# Mutating a minibinder against dihydrofolate reductase

The target is dihydrofolate reductase from Pseudomonadota.

Target sequence: MSSPARPIVALIAAVARNRVIGRGNELVWHDPADARHFRTTTMGCPVIMGRRTWESLPARFRPLPGRRNVVVTRQAGWSDTGAEVAHGLDEALAMLAEAPKVFVIGGGQLYAQALGRADELVLTEIDADFDGDAFFPEWRGAGFVEVARQAGTPQPGGPAFDVVSWRRPRPAA

Starting binder sequence: MTEDELLEIHSEIFGEAQENGAADKIPSQSFYFLDYLLTVLVDTGDLEKVEELLEEYREKAERIIEEHQQ

This is the structural model for those sequences.
């Protein structure tokens, strides 16, 4: 009998050169190829997000289809149709213990809490600085090793970007 | 309609907002709208619904551009 499996915990984000990911509950950058990448990468896996990120999804387009949507909030009694509610990252991960892989999709505070738990990072690394108030945590020097890098094709006038996969060895379960 | 064709149409609409200095007002909505739109295309193949949703997005982008210019 093997050791009990646990999900691979992956963080997925588009991250500016200065680590900005958002401003005023809005993404600072959009490229249609990145949106397709996000969907393709996360489809069929549970996604974990903070309440502010959930509320940033237009109501018509939430929950994100084809994925269990787990919303982390400290707000007692909070609920919304299509959201599974967790009151912390540990509870969210416990709810998802049977999944092979889960994605943390934001926002900045949740990424910071999740970085120590992450096995993988799937980052769109944008070669530009943006003004913003939400940040991805500093991941360089946290034991992640770059395992893949694919240059994106920017929109005309847009910044260069790469889709980069980072991996950190998993402790035994 | 293919996924690449859908992405191209969406890019044209979003690019128009960008050229008019309004693109930074809609990135999250555009991102999640496209996630949904691709799901409708891939999972259902309902091209009439896809076209309806794209037209709604175009109308919204046009309103945002107009409001920015005022």
């Amino acid at each position: 009998m093997s050791s009990p499996a646990r999900p691979i915990v992956a963080l997925i984000a588009a991250v500016a050169r200065n680590r900005v990911i958002g401003r005023g509950n809005e993404l600072v950058w959009h490229d249609p190829a990145d949106a397709r990448h996000f969907r393709t990468t996360t489809m069929g896996c549970p996604v974990i997000m903070g309440r502010r990120t959930w509320e940033s999804l237009p109501a018509r387009f939430r929950p994100l289809p084809g994925r269990r949507n787990v919303v982390v909030t400290r707000q007692a009694g909070w609920s919304d149709t299509g959201a599974e509610v967790a009151h912390g990252l540990d509870e969210a991960l416990a709810m998802l213990a049977e999944a092979p892989k889960v994605f943390v999709i934001g926002g900045g505070q949740l990424y910071a809490q999740a970085l120590g738990r992450a096995d993988e990072l799937v980052l769109t690394e944008i070669d530009a600085d943006f003004d913003g108030d939400a940040f991805f945590p500093e991941w360089r020097g946290a034991g992640f090793v770059e395992v893949a890098r694919q240059a994106g094709t920017p929109q005309p006038g847009g910044p260069a970007f790469d889709v980069v996969s980072w991996r950190r060895p998993r402790p035994a379960a | 309609m293919t996924e690449d064709e859908l992405l191209e149409i969406h890019s044209e609409i979003f690019g128009e907002a960008q050229e008019n200095g309004a693109a930074d007002k809609i990135p999250s909505q555009s991102f999640y709208f496209l996630d949904y739109l691709l799901t409708v295309l891939v999972d259902t193949g309902d091209l009439e619904k896809v076209e309806e949703l794209l037209e709604e997005y175009r109308e919204k982008a046009e309103r945002i551009i107009e409001e920015h210019q005022q």

The structures and binding effects described here, however plausible, are computed rather than measured.

## F31W and F33A

Predicted affinity after F31W and F33A stands far below that of the starting design, which remains the current lead. In binder helix 2, Phe31 rests against target Leu27, Ala35 and Phe38. Tryptophan keeps these partners and adds target His30, while binder Ala33 still meets target Phe61. The contacts do not explain the drop, though the larger ring may fit awkwardly and alanine offers less surface to bury.

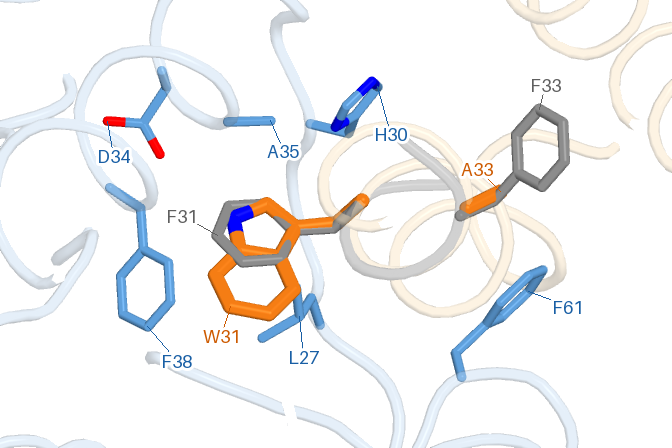
F31W and F33A near target Leu27, His30, Phe38 and Phe61, with old side chains gray, new ones orange and target residues blue. These views use one predicted model apiece and draw its polar contacts as dashes; the description keeps to bonds found in a majority of the models.

## S28V and L38K

Per the model, S28V with L38K probably lowers affinity sharply, so neither is kept. In the current lead, binder Ser28 hydrogen-bonds to target Glu26 and the Leu27 backbone, and binder Leu38 lies along target Arg36 and Arg39. The variant cannot be placed reliably, so its contacts are unknown. Valine lacks serine's hydroxyl and lysine would bring positive charge near the arginines; either could hurt.

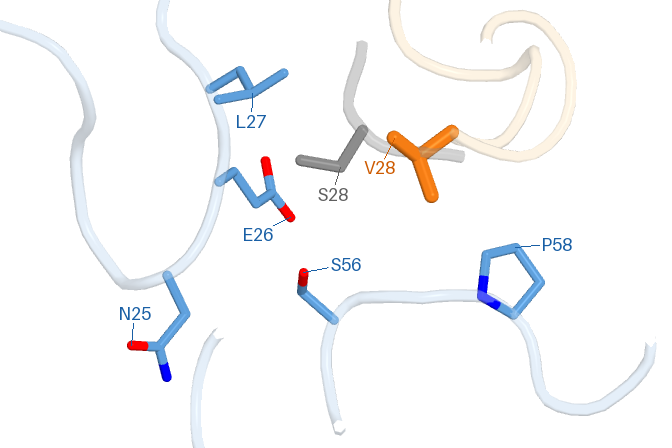
S28V beside target Asn25, Glu26 and Leu27.

## S28T and L34A

The mutations are S28T and L34A, and the predicted effect is a looser hold on the target. Binder Thr28 retains hydrogen bonds to target Glu26 and the Leu27 backbone and also touches target Ser56. Binder Leu34 covers target Pro32 and Ala35, whereas alanine only grazes Ala35. Lost nonpolar contact at position 34 seems the likelier cause, and the pair is dropped.

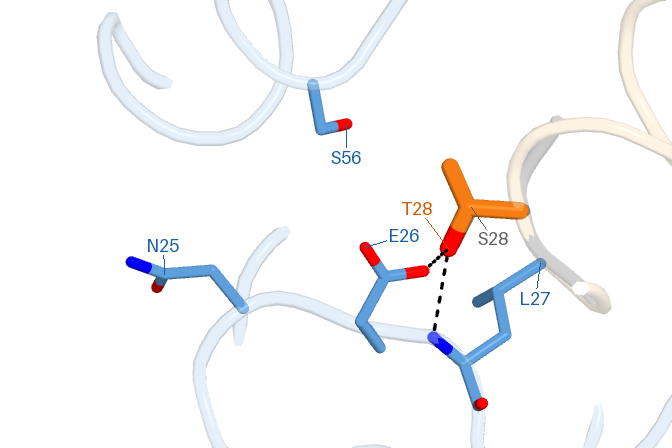
S28T with target Glu26, Leu27 and Ser56.

## F31E and L34I

F31E with L34I is computed to be unfavorable for binding, leaving the current lead unchanged. Binder Glu31 hydrogen-bonds to target His30, but it loses the ring's contact with target Phe38 and puts a negative charge near target Asp34. Binder Ile34 keeps target Ala35 but misses Pro32. The new hydrogen bonds plausibly cannot pay for charge repulsion and poorer packing.

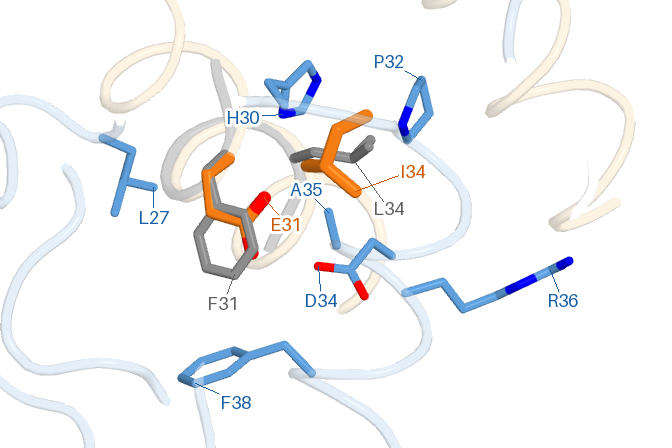
F31E and L34I among target His30, Pro32, Asp34, Ala35 and Phe38.

## T39Y and V42W

Following T39Y and V42W, the binder is expected to bind much more weakly, and both are discarded. Late in helix 2, binder Thr39 hydrogen-bonds to target Arg39 and touches target Pro65, while binder Val42 just brushes that arginine. The model finds no dependable arrangement for the variant. This edge of the site may lack room for one or both aromatic side chains.

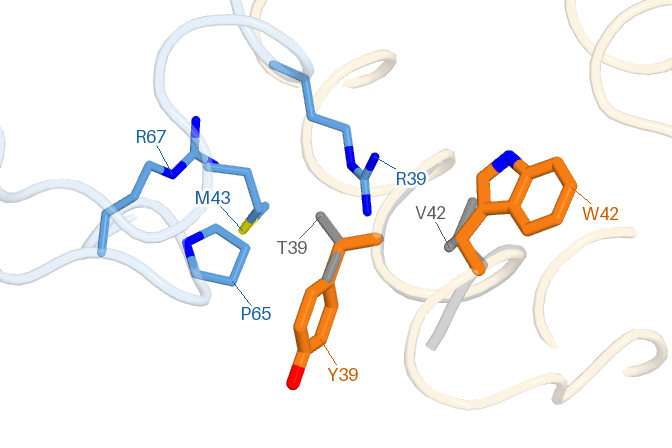
T39Y and V42W near target Arg39, Met43, Pro65 and Arg67.

## E3V and E56D

Modelled affinity after E3V and E56D falls below that of the current lead, which stays in place. Binder Glu3, in helix 1, forms a salt bridge with target Arg36, and binder Glu56, in helix 3, forms another with target Arg60. Valine still touches Arg36 but cannot pair with its charge, and the shorter aspartate makes no lasting target contact. At least one of these outlying salt bridges therefore seems useful.

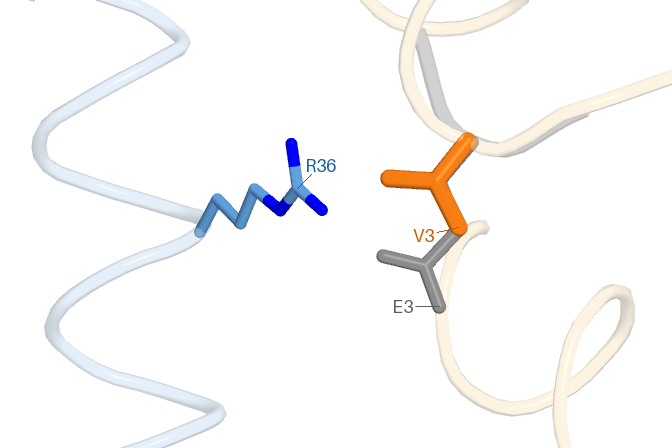
E3V next to target Arg36.

## Y32W and L47T

According to the model, Y32W with L47T probably boosts affinity, and this variant becomes the current lead. Binder Tyr32, in helix 2, sits against target Leu57, Pro58 and Leu64. Tryptophan keeps these and extends to target Phe38, suggesting that its broader ring fills the hydrophobic patch better.

Binder position 47, in helix 3, has no stable target contact with either residue, so Y32W is the likelier contributor, although it is not tested alone. Elsewhere, binder His10 trades packing against target His30 for a hydrogen bond to it and also meets target Pro32.

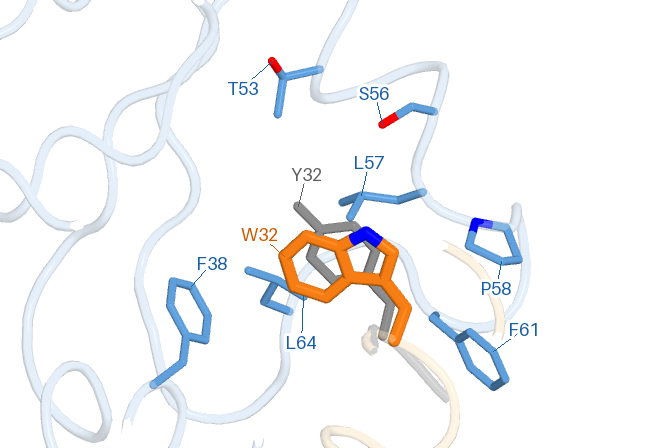
Y32W among target Phe38, Leu57, Pro58, Phe61 and Leu64.

## F31I and F33L

With F31I and F33L, the binder's computed hold on the target is looser, so neither carries forward. Binder Ile31 touches target His30 and Ala35 but gives up Leu27 and Phe38. Binder Leu33 still contacts target Phe61, while binder His10 loses its hydrogen bond. A short, branched side chain at position 31 apparently cannot span the surface that a flat ring covers.

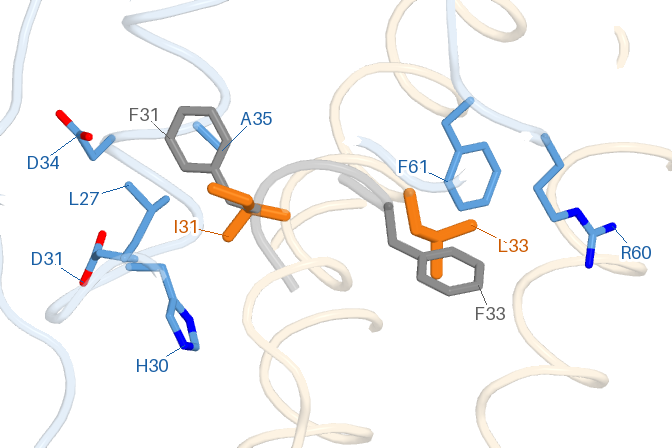
F31I and F33L near target Leu27, His30, Ala35 and Phe61.

## L38K and D43Y

L38K with D43Y is predicted to be strongly unfavorable for binding and is set aside. In the current lead, binder Leu38 lies against target Arg36 and Arg39, and binder Asp43 forms a salt bridge with the latter. No trustworthy complex emerges for the variant, as with the earlier one containing L38K. Adding a positive charge and removing a negative one probably suits this arginine-rich surface poorly.

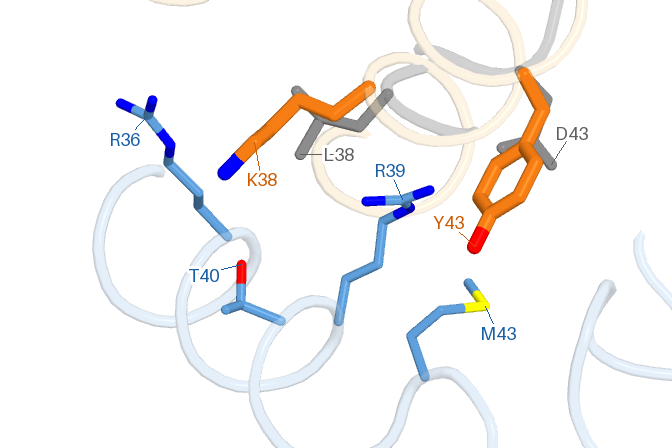
L38K and D43Y, overlaid on the earlier design's pose, near target Arg36, Arg39 and Met43.

## F31V and L38E

Following F31V and L38E, the binder binds far more weakly in the model, and the current lead stands. Binder Val31, like isoleucine, loses target Leu27 and Phe38. Binder Glu38 stays against target Arg36 and Arg39, as leucine does, and adds salt bridges to both. Those bridges do not rescue the variant, though the pairing leaves open whether glutamate itself helps or harms.

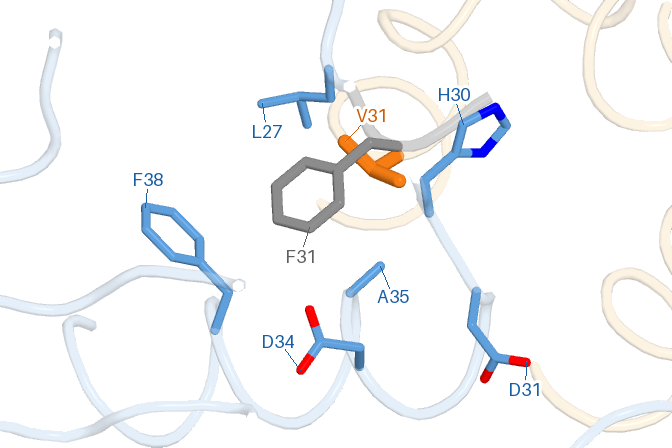
F31V with target Leu27, His30, Ala35 and Phe38.

## H10Y and L38Q

Expected affinity after H10Y and L38Q stands far below that of the current lead, so both are dropped. In helix 1, binder Tyr10 keeps target Pro32 but lacks histidine's hydrogen bond to target His30. Binder Gln38 retains target Arg39 and loses Arg36. Either loss could matter; leucine may be well suited to the nonpolar stems of these arginines.

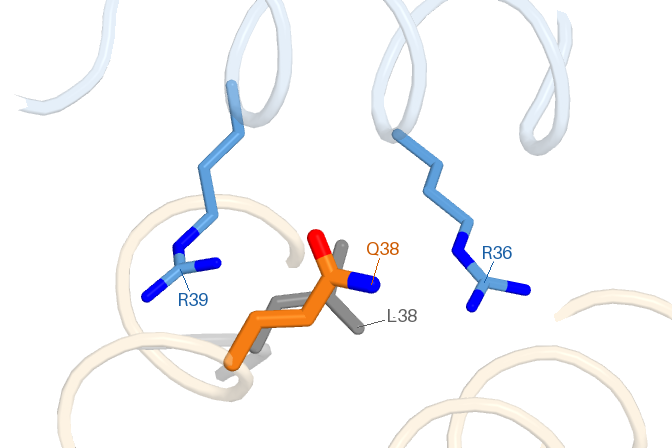
L38Q beside target Arg36 and Arg39.

## L7I and Q18N

Per the model, L7I with Q18N probably leaves affinity about the same, and the current lead is retained. In helix 1, binder Leu7 touches target Pro32 and Arg36, while isoleucine reaches only Arg36. Binder Gln18 skims target Gln155 and Pro156, and asparagine hydrogen-bonds to the Pro156 backbone. The loss and gain may cancel, or both may be minor.

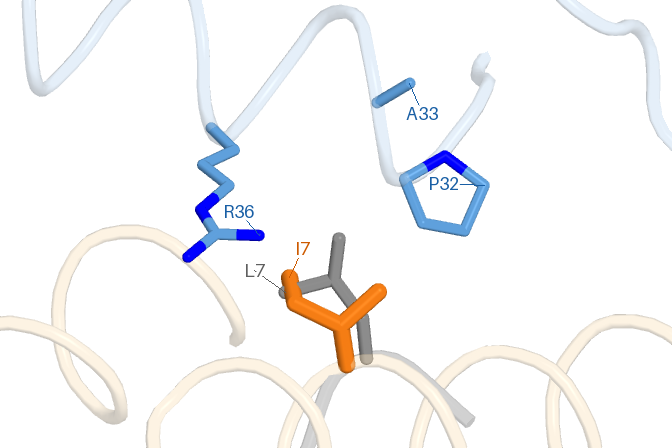
L7I near target Pro32, Ala33 and Arg36.

## F31W and F33L

The mutations are F31W and F33L, and the modelled hold on the target is much looser. Binder Trp31 picks up target His30, Asp31 and Asp34 but loses Phe38, and binder Pro27 parts from target Leu27 and Val28. Binder Leu33 still meets target Phe61. Both variants with Trp31 fare very poorly, suggesting an oversized ring, although both also replace binder Phe33. Neither mutation is kept.

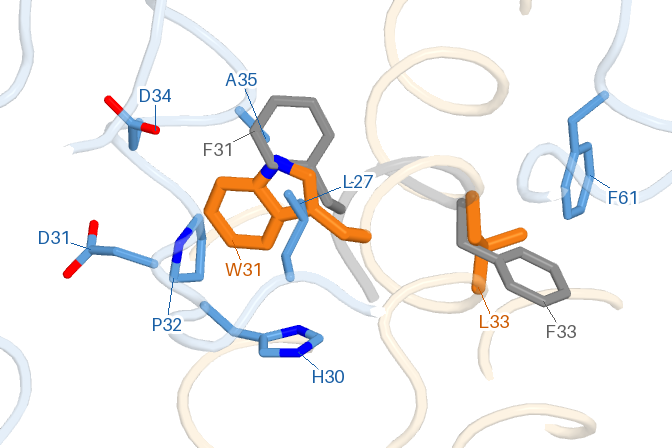
F31W and F33L among target Leu27, His30, Asp31, Asp34 and Phe61.

## L34K and D35E

L34K with D35E is unfavorable for predicted binding and is not adopted. Binder Lys34 gains a salt bridge to target Asp34 and a hydrogen bond to the target Asp31 backbone. Binder Glu35 preserves aspartate's salt bridge to target Arg67. However, target Pro32 loses contact with binder positions 7, 10 and 34, and uncovering this nonpolar ring may outweigh the polar gains.

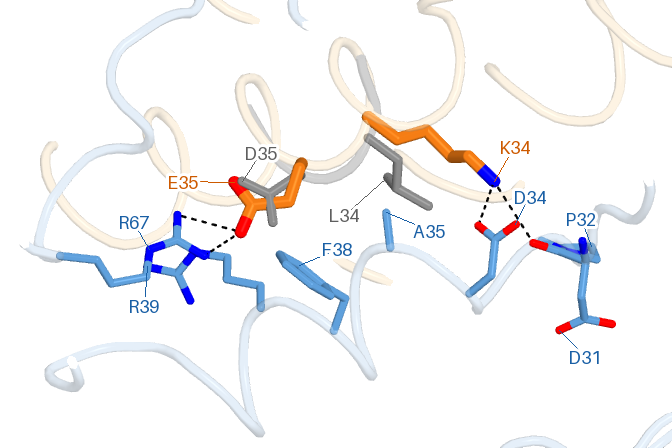
L34K and D35E near target Asp31, Pro32, Asp34, Arg39 and Arg67.

## L7Q and Q18S

Following L7Q and Q18S, the binder is predicted to bind much more weakly, so the current lead holds. Binder Gln7 keeps leucine's partners, target Pro32 and Arg36, and hydrogen-bonds to the Pro32 backbone. Binder Ser18 bonds to the target Pro156 backbone, as Asn18 does. Meanwhile, binder His10 and Ser11 lose their hydrogen bonds to target His30 and Gln155, respectively. Since the isoleucine variant is tolerated, the cost may lie in burying a polar amide at position 7.

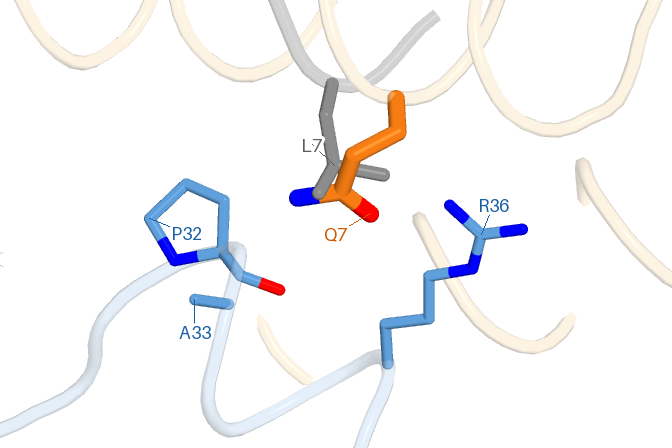
L7Q beside target Pro32, Ala33 and Arg36.

## S28T and Q29Y

Computed affinity after S28T and Q29Y stands above that of the current lead, and both are carried forward. Binder Thr28 preserves serine's hydrogen bonds to target Glu26 and the Leu27 backbone. Binder Gln29 has no persistent target contact in the outgoing lead, whereas tyrosine rests against target Pro58. Aromatic rings often stack well on proline, so this is a plausible source of the gain, though threonine may contribute.

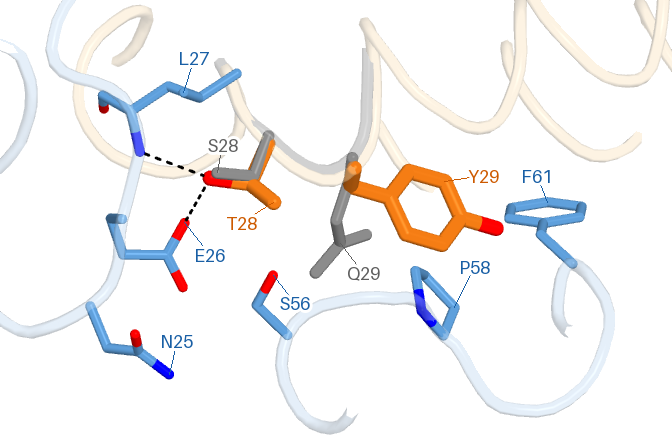
S28T and Q29Y with target Glu26, Leu27, Pro58 and Phe61.

## F31H and Y36M

The model suggests that F31H with Y36M probably does not alter affinity appreciably, so the current lead stays. Binder His31 keeps phenylalanine's contacts with target Leu27, Ala35 and Phe38, consistent with a preference for a flat ring of modest size. Binder Met36 touches target Phe61, as tyrosine does, and adds target Arg60. Nearby, binder Tyr29 gains target Phe61 while binder Trp32 loses target Pro58.

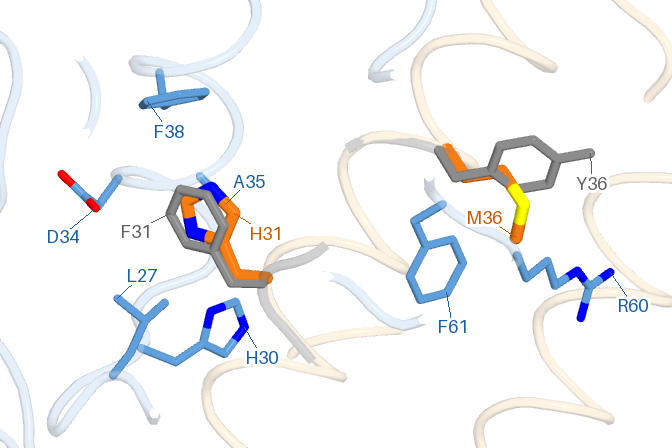
F31H and Y36M near target Leu27, Ala35, Phe38, Arg60 and Phe61.

## The design with S28T, Q29Y, Y32W and L47T

The best design overall carries S28T, Q29Y, Y32W and L47T. Its predicted binding is far better than that of the starting design, and its interface is modelled with confidence.

Final binder sequence: MTEDELLEIHSEIFGEAQENGAADKIPTYSFWFLDYLLTVLVDTGDTEKVEELLEEYREKAERIIEEHQQ

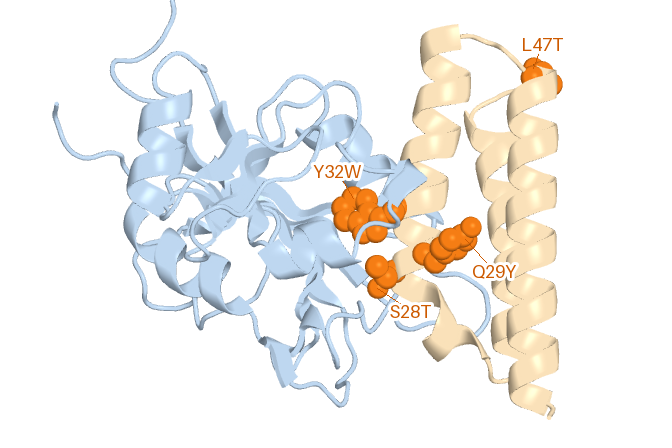
The whole final complex, with the target pale blue, the binder pale orange and side chains that differ from the start as orange spheres.

## What this target wants from a binder

The predictions favor an interface carried by nonpolar side chains on binder helix 2. A large aromatic at position 32 suits the patch of target Phe38, Leu57, Pro58, Phe61 and Leu64, with binder Tyr29 adding cover on target Pro58. Binder position 31 appears to need a modest ring, phenylalanine or perhaps histidine, that reaches both target Leu27 and Phe38. Binder Phe33, Leu34 and Leu38 are best retained, along with leucine or isoleucine at position 7 in helix 1.

Around this core, the favored designs keep a small hydroxyl side chain at binder position 28 and histidine at 10. Acidic binder residues face target arginines: Glu3 and Asp4 pair with Arg36, Asp35 with Arg67, Asp43 with Arg39 and Glu56 with Arg60.

The predictions argue against tryptophan, glutamate or branched aliphatic residues at binder position 31, lysine at 38, and bulky aromatics at 39 and 42 together. They also discourage trading nonpolar packing for extra hydrogen bonds or salt bridges. Because every variant combines two mutations, these preferences for single positions remain inferences.